User: A methionine sits among small and greasy helical residues on my target, a death-on-curing family toxin from a type II toxin-antitoxin system of Paracoccaceae. What does a nanobody need to fit there?

Target: MILPDAATLRIFHDAQLKRFGGAPGLRDPGLLEAAVGRVHSALAYVEMDAVEAAAMLCHAVLKNHAFVDGNKRTAYGALVMVLAGNGLRLKAGDMEIADMILTAAGSQDGHDVIADWLRPRVDAR

Starting nanobody: QVQLQESGGGLVQPGGSLRLSCAASGSDTLIFAHGWYRQVPGKERELVATIKGPTSKSFADSARGRFTISRGNAKNTVYLQMNNLKPEDTAVYYCWSLWFGFVISETWGQGTQVTVSS

A model of the two together, with the target as the first chain:
């Protein structure tokens, strides 16, 4: 399973803020490491496909909220990196994706809701 | 923009080996991952192998144990070492990269033909 590490997510986050705005900063590096570590730990103990891994990482980045700003953009980037790195393509419009991310960020639902949203919208790359 | 150029394809007998090369060039951007895909005419393209950094690698079941993916010393070259080739490995092989500058983007090479035949 190809996954971004915390360093890659931090670099992506910083680039997004530089180009599209927002307050820079990583509030808690440990929370970012924990988001990535949760997915690695799950892969060690349960069978999980790339859709589930992408959903779990996306959810963990959203909920751990390690950055001052840009957590949603970083969570979306993480989702795309996992899907594309493992041979999958997300077929959805930008507004549809943005709405899903915003809903997930404000919800108490688990990552399974994100995975269920992804499955009909993902195909081979 | 990242640009990719494949080389190393050709005709080989069953059981033989080939090494494909992919040279990446372009602007100052972060490359997240490189990969190799293949396509048999009339069929869907399929992932063969992906590499992230020097050590993170993934393989399709059809390639596992026979193929190796690696990066060159200059980091701008990616290799696919194909061993114990079979007639069903005959395809056009495409290099692929996922990178980010403005947004997350992908680039495909033009393809190199691999033919495994007696």
């Amino acid at each position: 399973m190809i996954l971004p590490d915390a360093a890659t997510l931090r670099i992506f986050h910083d680039a997004q803020l530089k180009r599209f705005g927002g307050a820079p900063g990583l509030r808690d590096p440990g929370l970012l490491e924990a988001a990535v570590g949760r997915v690695h730990s799950a892969l060690a103990y349960v069978e999980m496909d790339a859709v589930e891994a992408a959903a779990m990482l996306c959810h963990a980045v959203l909920k751990n909220h390690a950055f001052v700003d840009g957590n949603k953009r970083t969570a979306y980037g993480a989702l795309v990196m996992v899907l594309a790195g493992n041979g999958l393509r997300l077929k959805a419009g930008d507004m549809e994706i943005a709405d899903m991310i915003l809903t997930a960020a404000g919800s108490q639902d688990g990552h399974d809701v994100i995975a269920d949203w992804l499955r009909p919208r993902v195909d081979a790359r | 923009q990242v640009q990719l150029q494949e080389s190393g394809g050709g005709l080989v007998q069953p059981g033989g080996s080939l090494r494909l090369s992919c040279a990446a060039s372009g602007s100052d951007t972060l490359i997240f991952a490189h990969g190799w895909y293949r396509q048999v005419p009339g069929k869907e393209r399929e992932l063969v192998a992906t590499i992230k950094g020097p050590t993170s690698k993934s393989f399709a079941d059809s390639a596992r144990g026979r193929f190796t993916i690696s990066r060159g010393n200059a980091k701008n070259t990616v290799y696919l070492q194909m061993n114990n080739l079979k007639p069903e490995d005959t395809a056009v092989y495409y290099c692929w990269s996922l990178w980010f500058g403005f947004v997350i983007s992908e680039t495909w090479g033009q393809g190199t033909q691999v033919t495994v035949s007696s």

Reply: That is target M81, and the nanobody reaches it with CDR1 and CDR3. Nothing here is measured: all structures and effects on binding are a model's predictions. Numbering runs sequentially along each chain, not by an antibody scheme.

User: Round one makes L30→F and L98→D in the nanobody. L30 touches target I11, and L98 touches target A84. What happens?

Reply: The variant is predicted to bind far worse, with no reliable pose. A charge beside nonpolar A84 could be costly, but the two mutations cannot be judged separately.

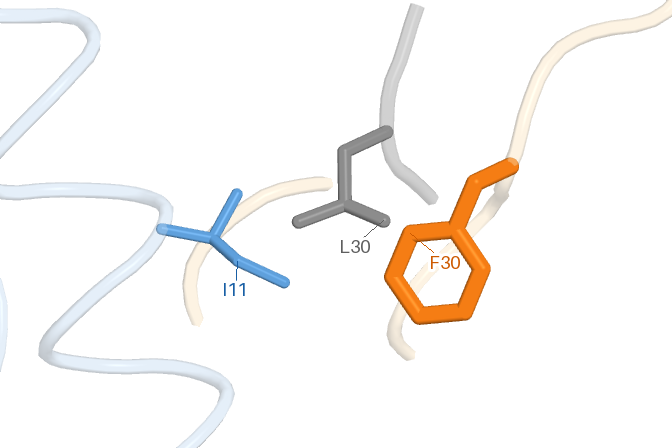
L30→F overlaid on the earlier pose near target I11, with the old side chain gray, the new one orange and the target blue. Here and below, any dashes link polar atoms that lie close in one sampled model; the text goes by what most predictions agree on, which may be fewer bonds.

User: What about T50→I with F102→W? T50 touches target I2 and hydrogen-bonds to the backbone of target G85, while F102 rests on target R19 and F20.

Reply: This pair comes out far behind in the prediction and finds no convincing placement. Isoleucine lacks threonine's hydrogen-bonding hydroxyl, and tryptophan needs more room; either might be responsible.

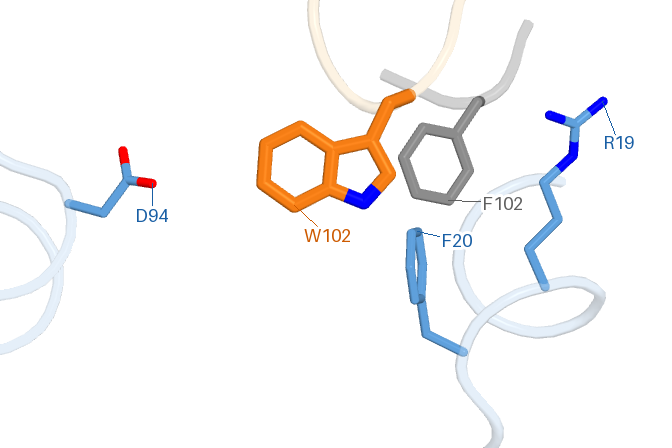
F102→W overlaid on the earlier pose, with target R19, F20 and D94.

User: And F32→E with S58→K? F32, in CDR1, lies against target I2, L3, P4, T8 and M81. S58, in CDR2, touches I2.

Reply: That design is much less likely to bind, by the model. E32 keeps only target P4, although K58 adds target N86. A carboxylate probably suits this greasy patch poorly, but the lysine may contribute too.

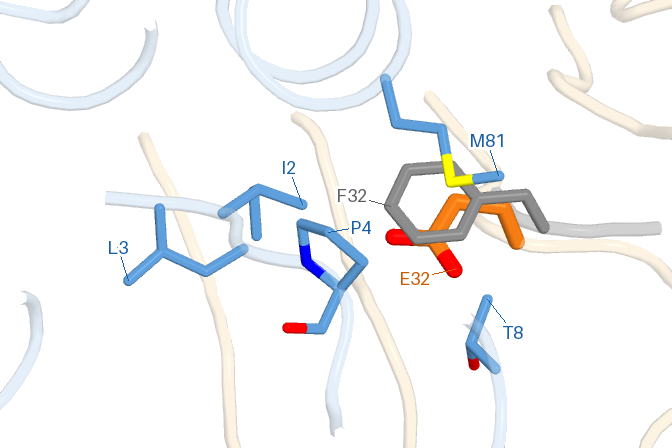
F32→E beside target I2, L3, P4, T8 and M81.

User: In CDR3, F100 touches target T8, F12 and M81, and I104 touches target F12, G77, V80 and M81. How do F100→I and I104→Y fare?

Reply: They are expected to reduce affinity greatly. There is no dependable pose to inspect, so losing a ring at 100 and burying a hydroxyl at 104 are only possible explanations.

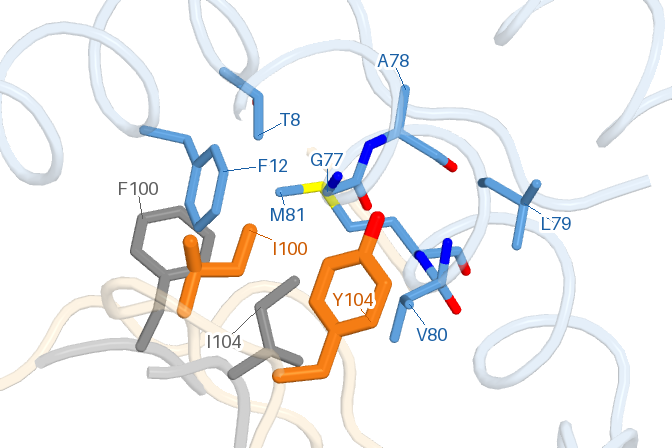
I104→Y and F100→I overlaid on the earlier pose, near target T8, F12, G77, V80 and M81.

User: What does F32→Y do alone, on that patch between target I2 and M81?

Reply: It is predicted to bind far worse. Y32 retains target P4, T8 and M81 but loses I2 and L3, and binder T50 loses its hydrogen bond. The only addition is a hydroxyl, which suggests little tolerance for polarity or extra length here.

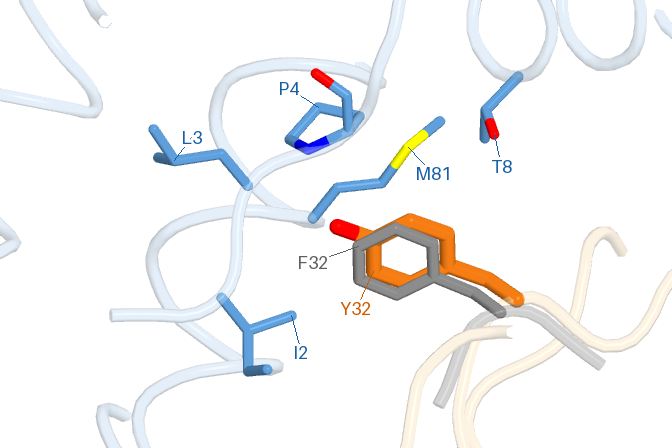
F32→Y among target I2, L3, P4, T8 and M81.

User: And F32→I alone, replacing the ring that makes those same contacts?

Reply: It comes out far behind in the prediction, without a trustworthy pose. Being hydrophobic is apparently not enough; a short, branched side chain probably cannot cover what the flat ring does. The starting nanobody remains the best design so far.

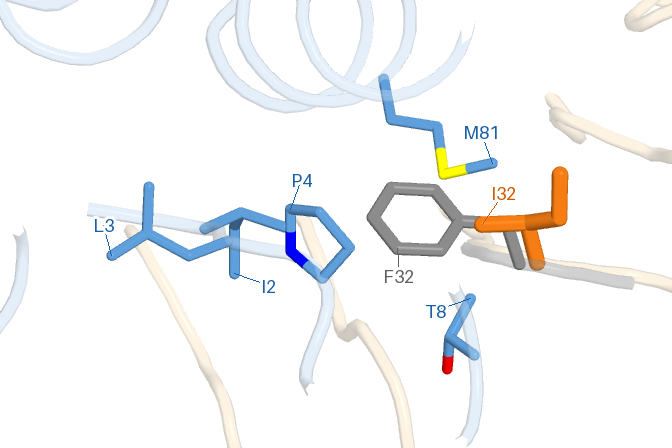
F32→I overlaid on the earlier pose, with target I2, L3, P4, T8 and M81.

User: The next round pairs S58→L with I104→F. The serine touches target I2, and the isoleucine target F12, G77, V80 and M81.

Reply: This is predicted to bind better, so both mutations are carried forward. L58 reaches target N86 as well as I2, while F104 keeps the same partners. Binder V103 gains target F20, though binder K52 loses its salt bridge to target D5, and binder F100 leaves T8 and M81. The ring may fill the space over tiny G77, and leucine may cover I2 more fully, but neither earns the credit alone.

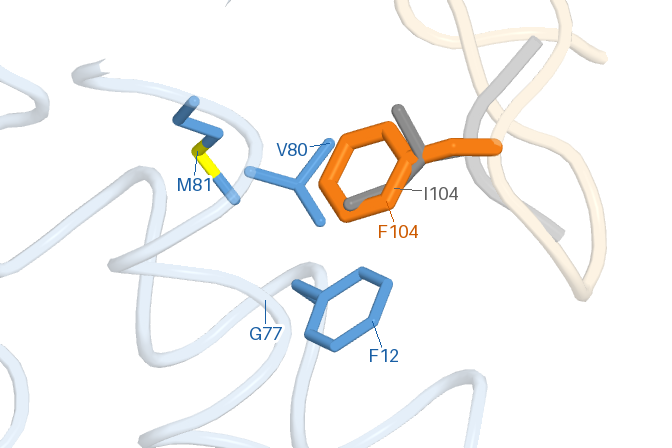
I104→F against target F12, G77, V80 and M81.

User: From there, what about F32→I with F104→L? Both rings touch target M81, with F32 also on the I2 to P4 loop and F104 on F12, G77 and V80.

Reply: By the model, this variant is far less likely to bind, and its placement is uncertain. F32→I was already damaging alone, so the round says little about leucine at 104.

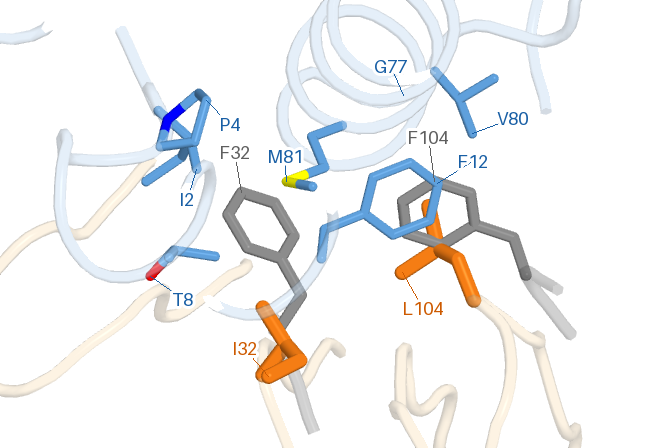
F32→I and F104→L overlaid on the earlier pose, near target I2, P4, F12, V80 and M81.

User: G101 in CDR3 only grazes target A15. What comes of G101→T?

Reply: It is expected to enhance affinity and joins the best design so far. T101 still only brushes A15, so that contact does not explain the gain. Replacing a flexible glycine might steady the loop.

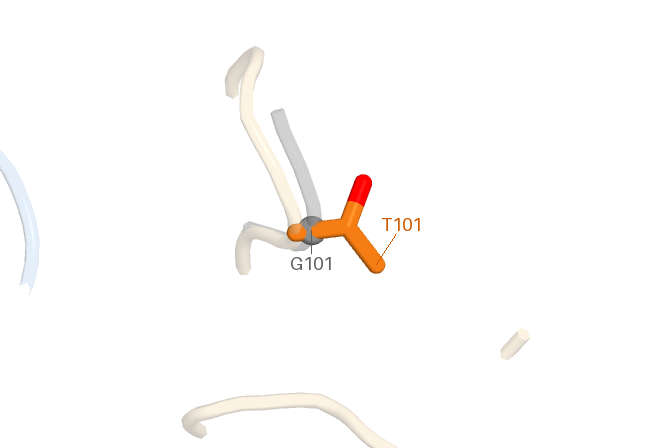
G101→T, with no target residue close enough to be drawn.

User: Next are L30→I and K52→M. L30 touches target I11. K52, in CDR2, lies against target I2 and L3 and hydrogen-bonds to the L3 backbone.

Reply: The pair comes out ahead in the prediction, and both are kept. I30 stays on I11, while M52 spans target I2, L3, P4 and M81. Binder F32 trades that loop for target I11 and F12, and binder S56 picks up I2. A flexible, uncharged chain plausibly suits this greasy corner better than lysine, although I30 may share the credit.

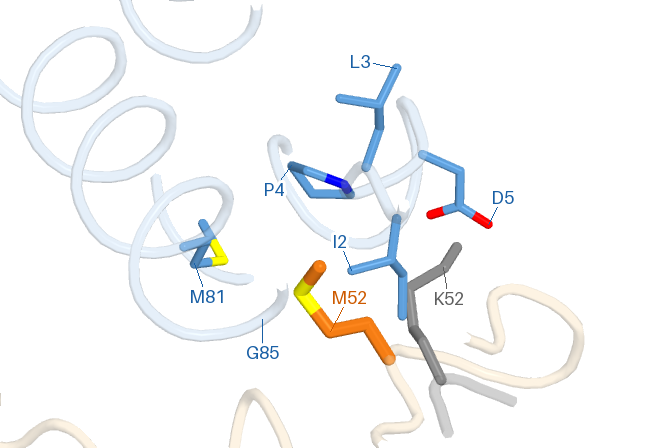
K52→M with target I2, L3, P4, D5, M81 and G85.

User: Binder L58 now touches target M1, I2 and N86. What about L58→F?

Reply: It is predicted to bind about equally well, so leucine stays. F58 keeps M1 and I2 but loses N86. The larger side chain seems to be tolerated without adding anything useful.

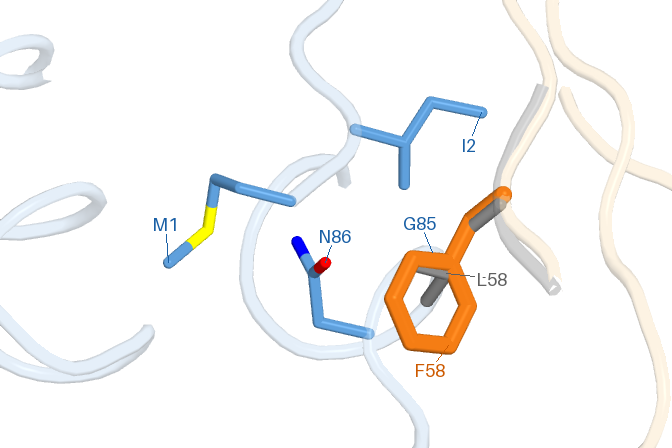
L58→F near target M1, I2, G85 and N86.

User: How about F32→Y with W96→N? F32 now sits on target T8, I11, F12 and M81, and W96 on target A84 and R125.

Reply: These mutations are expected to reduce affinity and are dropped. Y32 holds only M81, N96 makes no lasting contact, and binder M52 and L98 both lose M81. Both changes add polarity and appear to loosen the packing, consistent with the earlier tyrosine result.

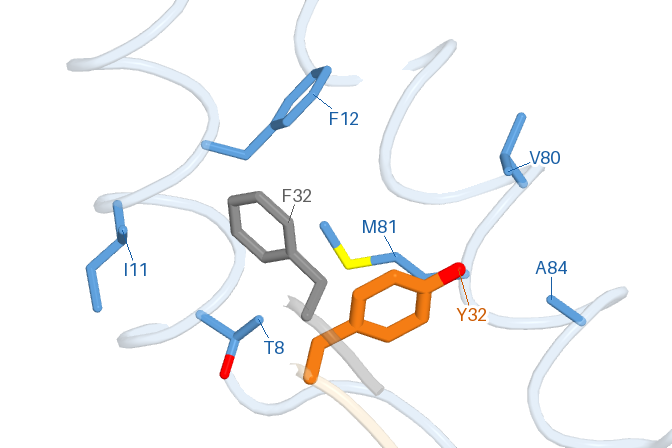
F32→Y with target T8, I11, F12, V80, M81 and A84.

User: And D28→E with M52→F? D28, in CDR1, forms a salt bridge and a backbone hydrogen bond with target R19. M52 touches target I2, L3, P4 and M81.

Reply: That design comes out far behind in the prediction. E28 hardly meets R19. F52 keeps methionine's partners and adds target G85, but binder F32 loses target T8 and binder L98 loses target V80. The longer acid may misplace its charge, or the rigid ring may crowd its neighbors.

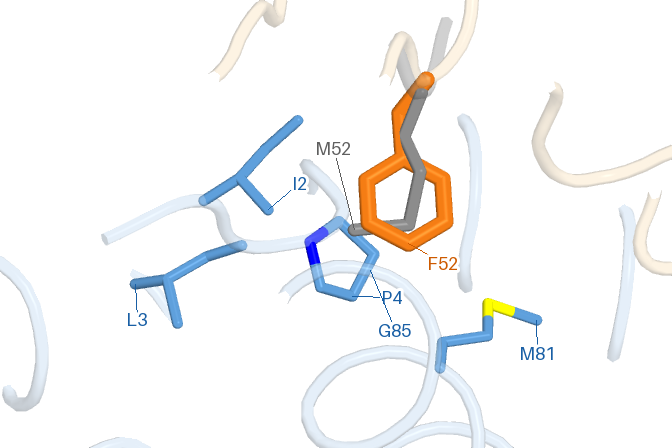
M52→F beside target I2, L3, P4, M81 and G85.

User: What of K57→M with F100→I? K57 only skims target I2, while F100 now rests on target F12, A15 and Q16.

Reply: The variant is less likely to bind, by the model. M57 remains peripheral and I100 keeps the same partners, though binder F102 loses target R19. Isoleucine may cover the helix less fully than a ring, but no round isolates that mutation.

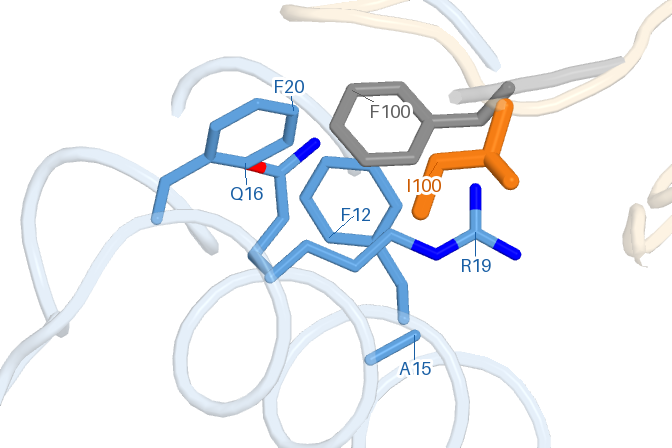
F100→I with target F12, A15, Q16, R19 and F20.

User: F102→G removes the binder ring lying on target R19 and F20. How does it fare?

Reply: It comes out about level in the prediction, so F102 stays. G102 scarcely reaches either residue, and binder L98 loses target V80. The contacts do not explain why this costs so little; perhaps the ring contributes less than its position suggests.

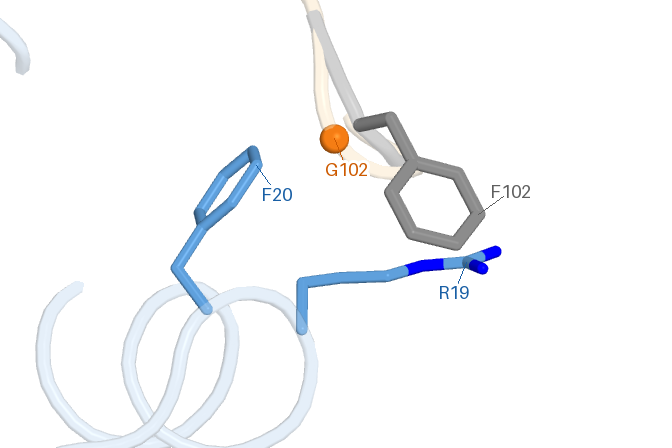
F102→G beside target R19 and F20.

User: Which design is best overall?

Reply: The one carrying L30→I, K52→M, S58→L, G101→T and I104→F. It is predicted to bind far better than the start, with a confidently modelled interface.

Final nanobody: QVQLQESGGGLVQPGGSLRLSCAASGSDTIIFAHGWYRQVPGKERELVATIMGPTSKLFADSARGRFTISRGNAKNTVYLQMNNLKPEDTAVYYCWSLWFTFVFSETWGQGTQVTVSS

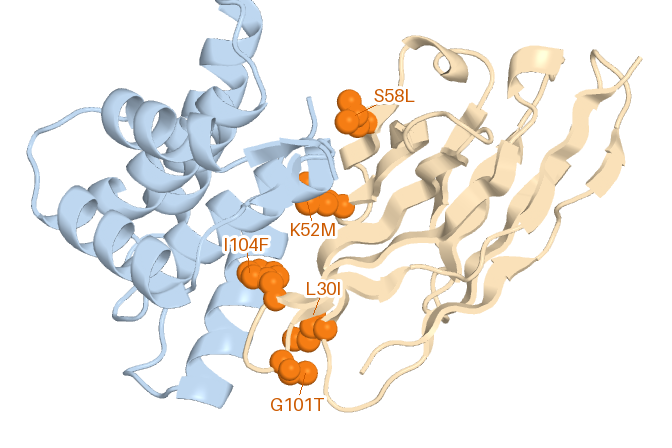
The final complex, with the target pale blue, the binder pale orange and the side chains that differ from the start as orange spheres.

User: So what does this target want from a binder?

Reply: The predictions favor closely fitted, nonpolar side chains around target M81 and F12. The clearest case is phenylalanine at binder 32, where tyrosine and isoleucine each fall far short. They also favor phenylalanine at 104 over target G77 and V80, methionine at 52 between the target's N-terminal loop and M81, and leucine or phenylalanine at 58, though those gains come from paired mutations. Threonine at 101 helps on its own, while the ring at 102 appears dispensable.

Around that core, the favored design has binder I30, W96, L98 and F100 against the target's helices, with binder D28 and E106 forming salt bridges to target R19 and R125 respectively. Designs that add charge or hydroxyls to the greasy center fare poorly, as does the one combining a longer acid at 28 with a ring at 52. The predictions favor keeping the center hydrophobic, matching its shape, and placing acids where the target's arginines can meet them.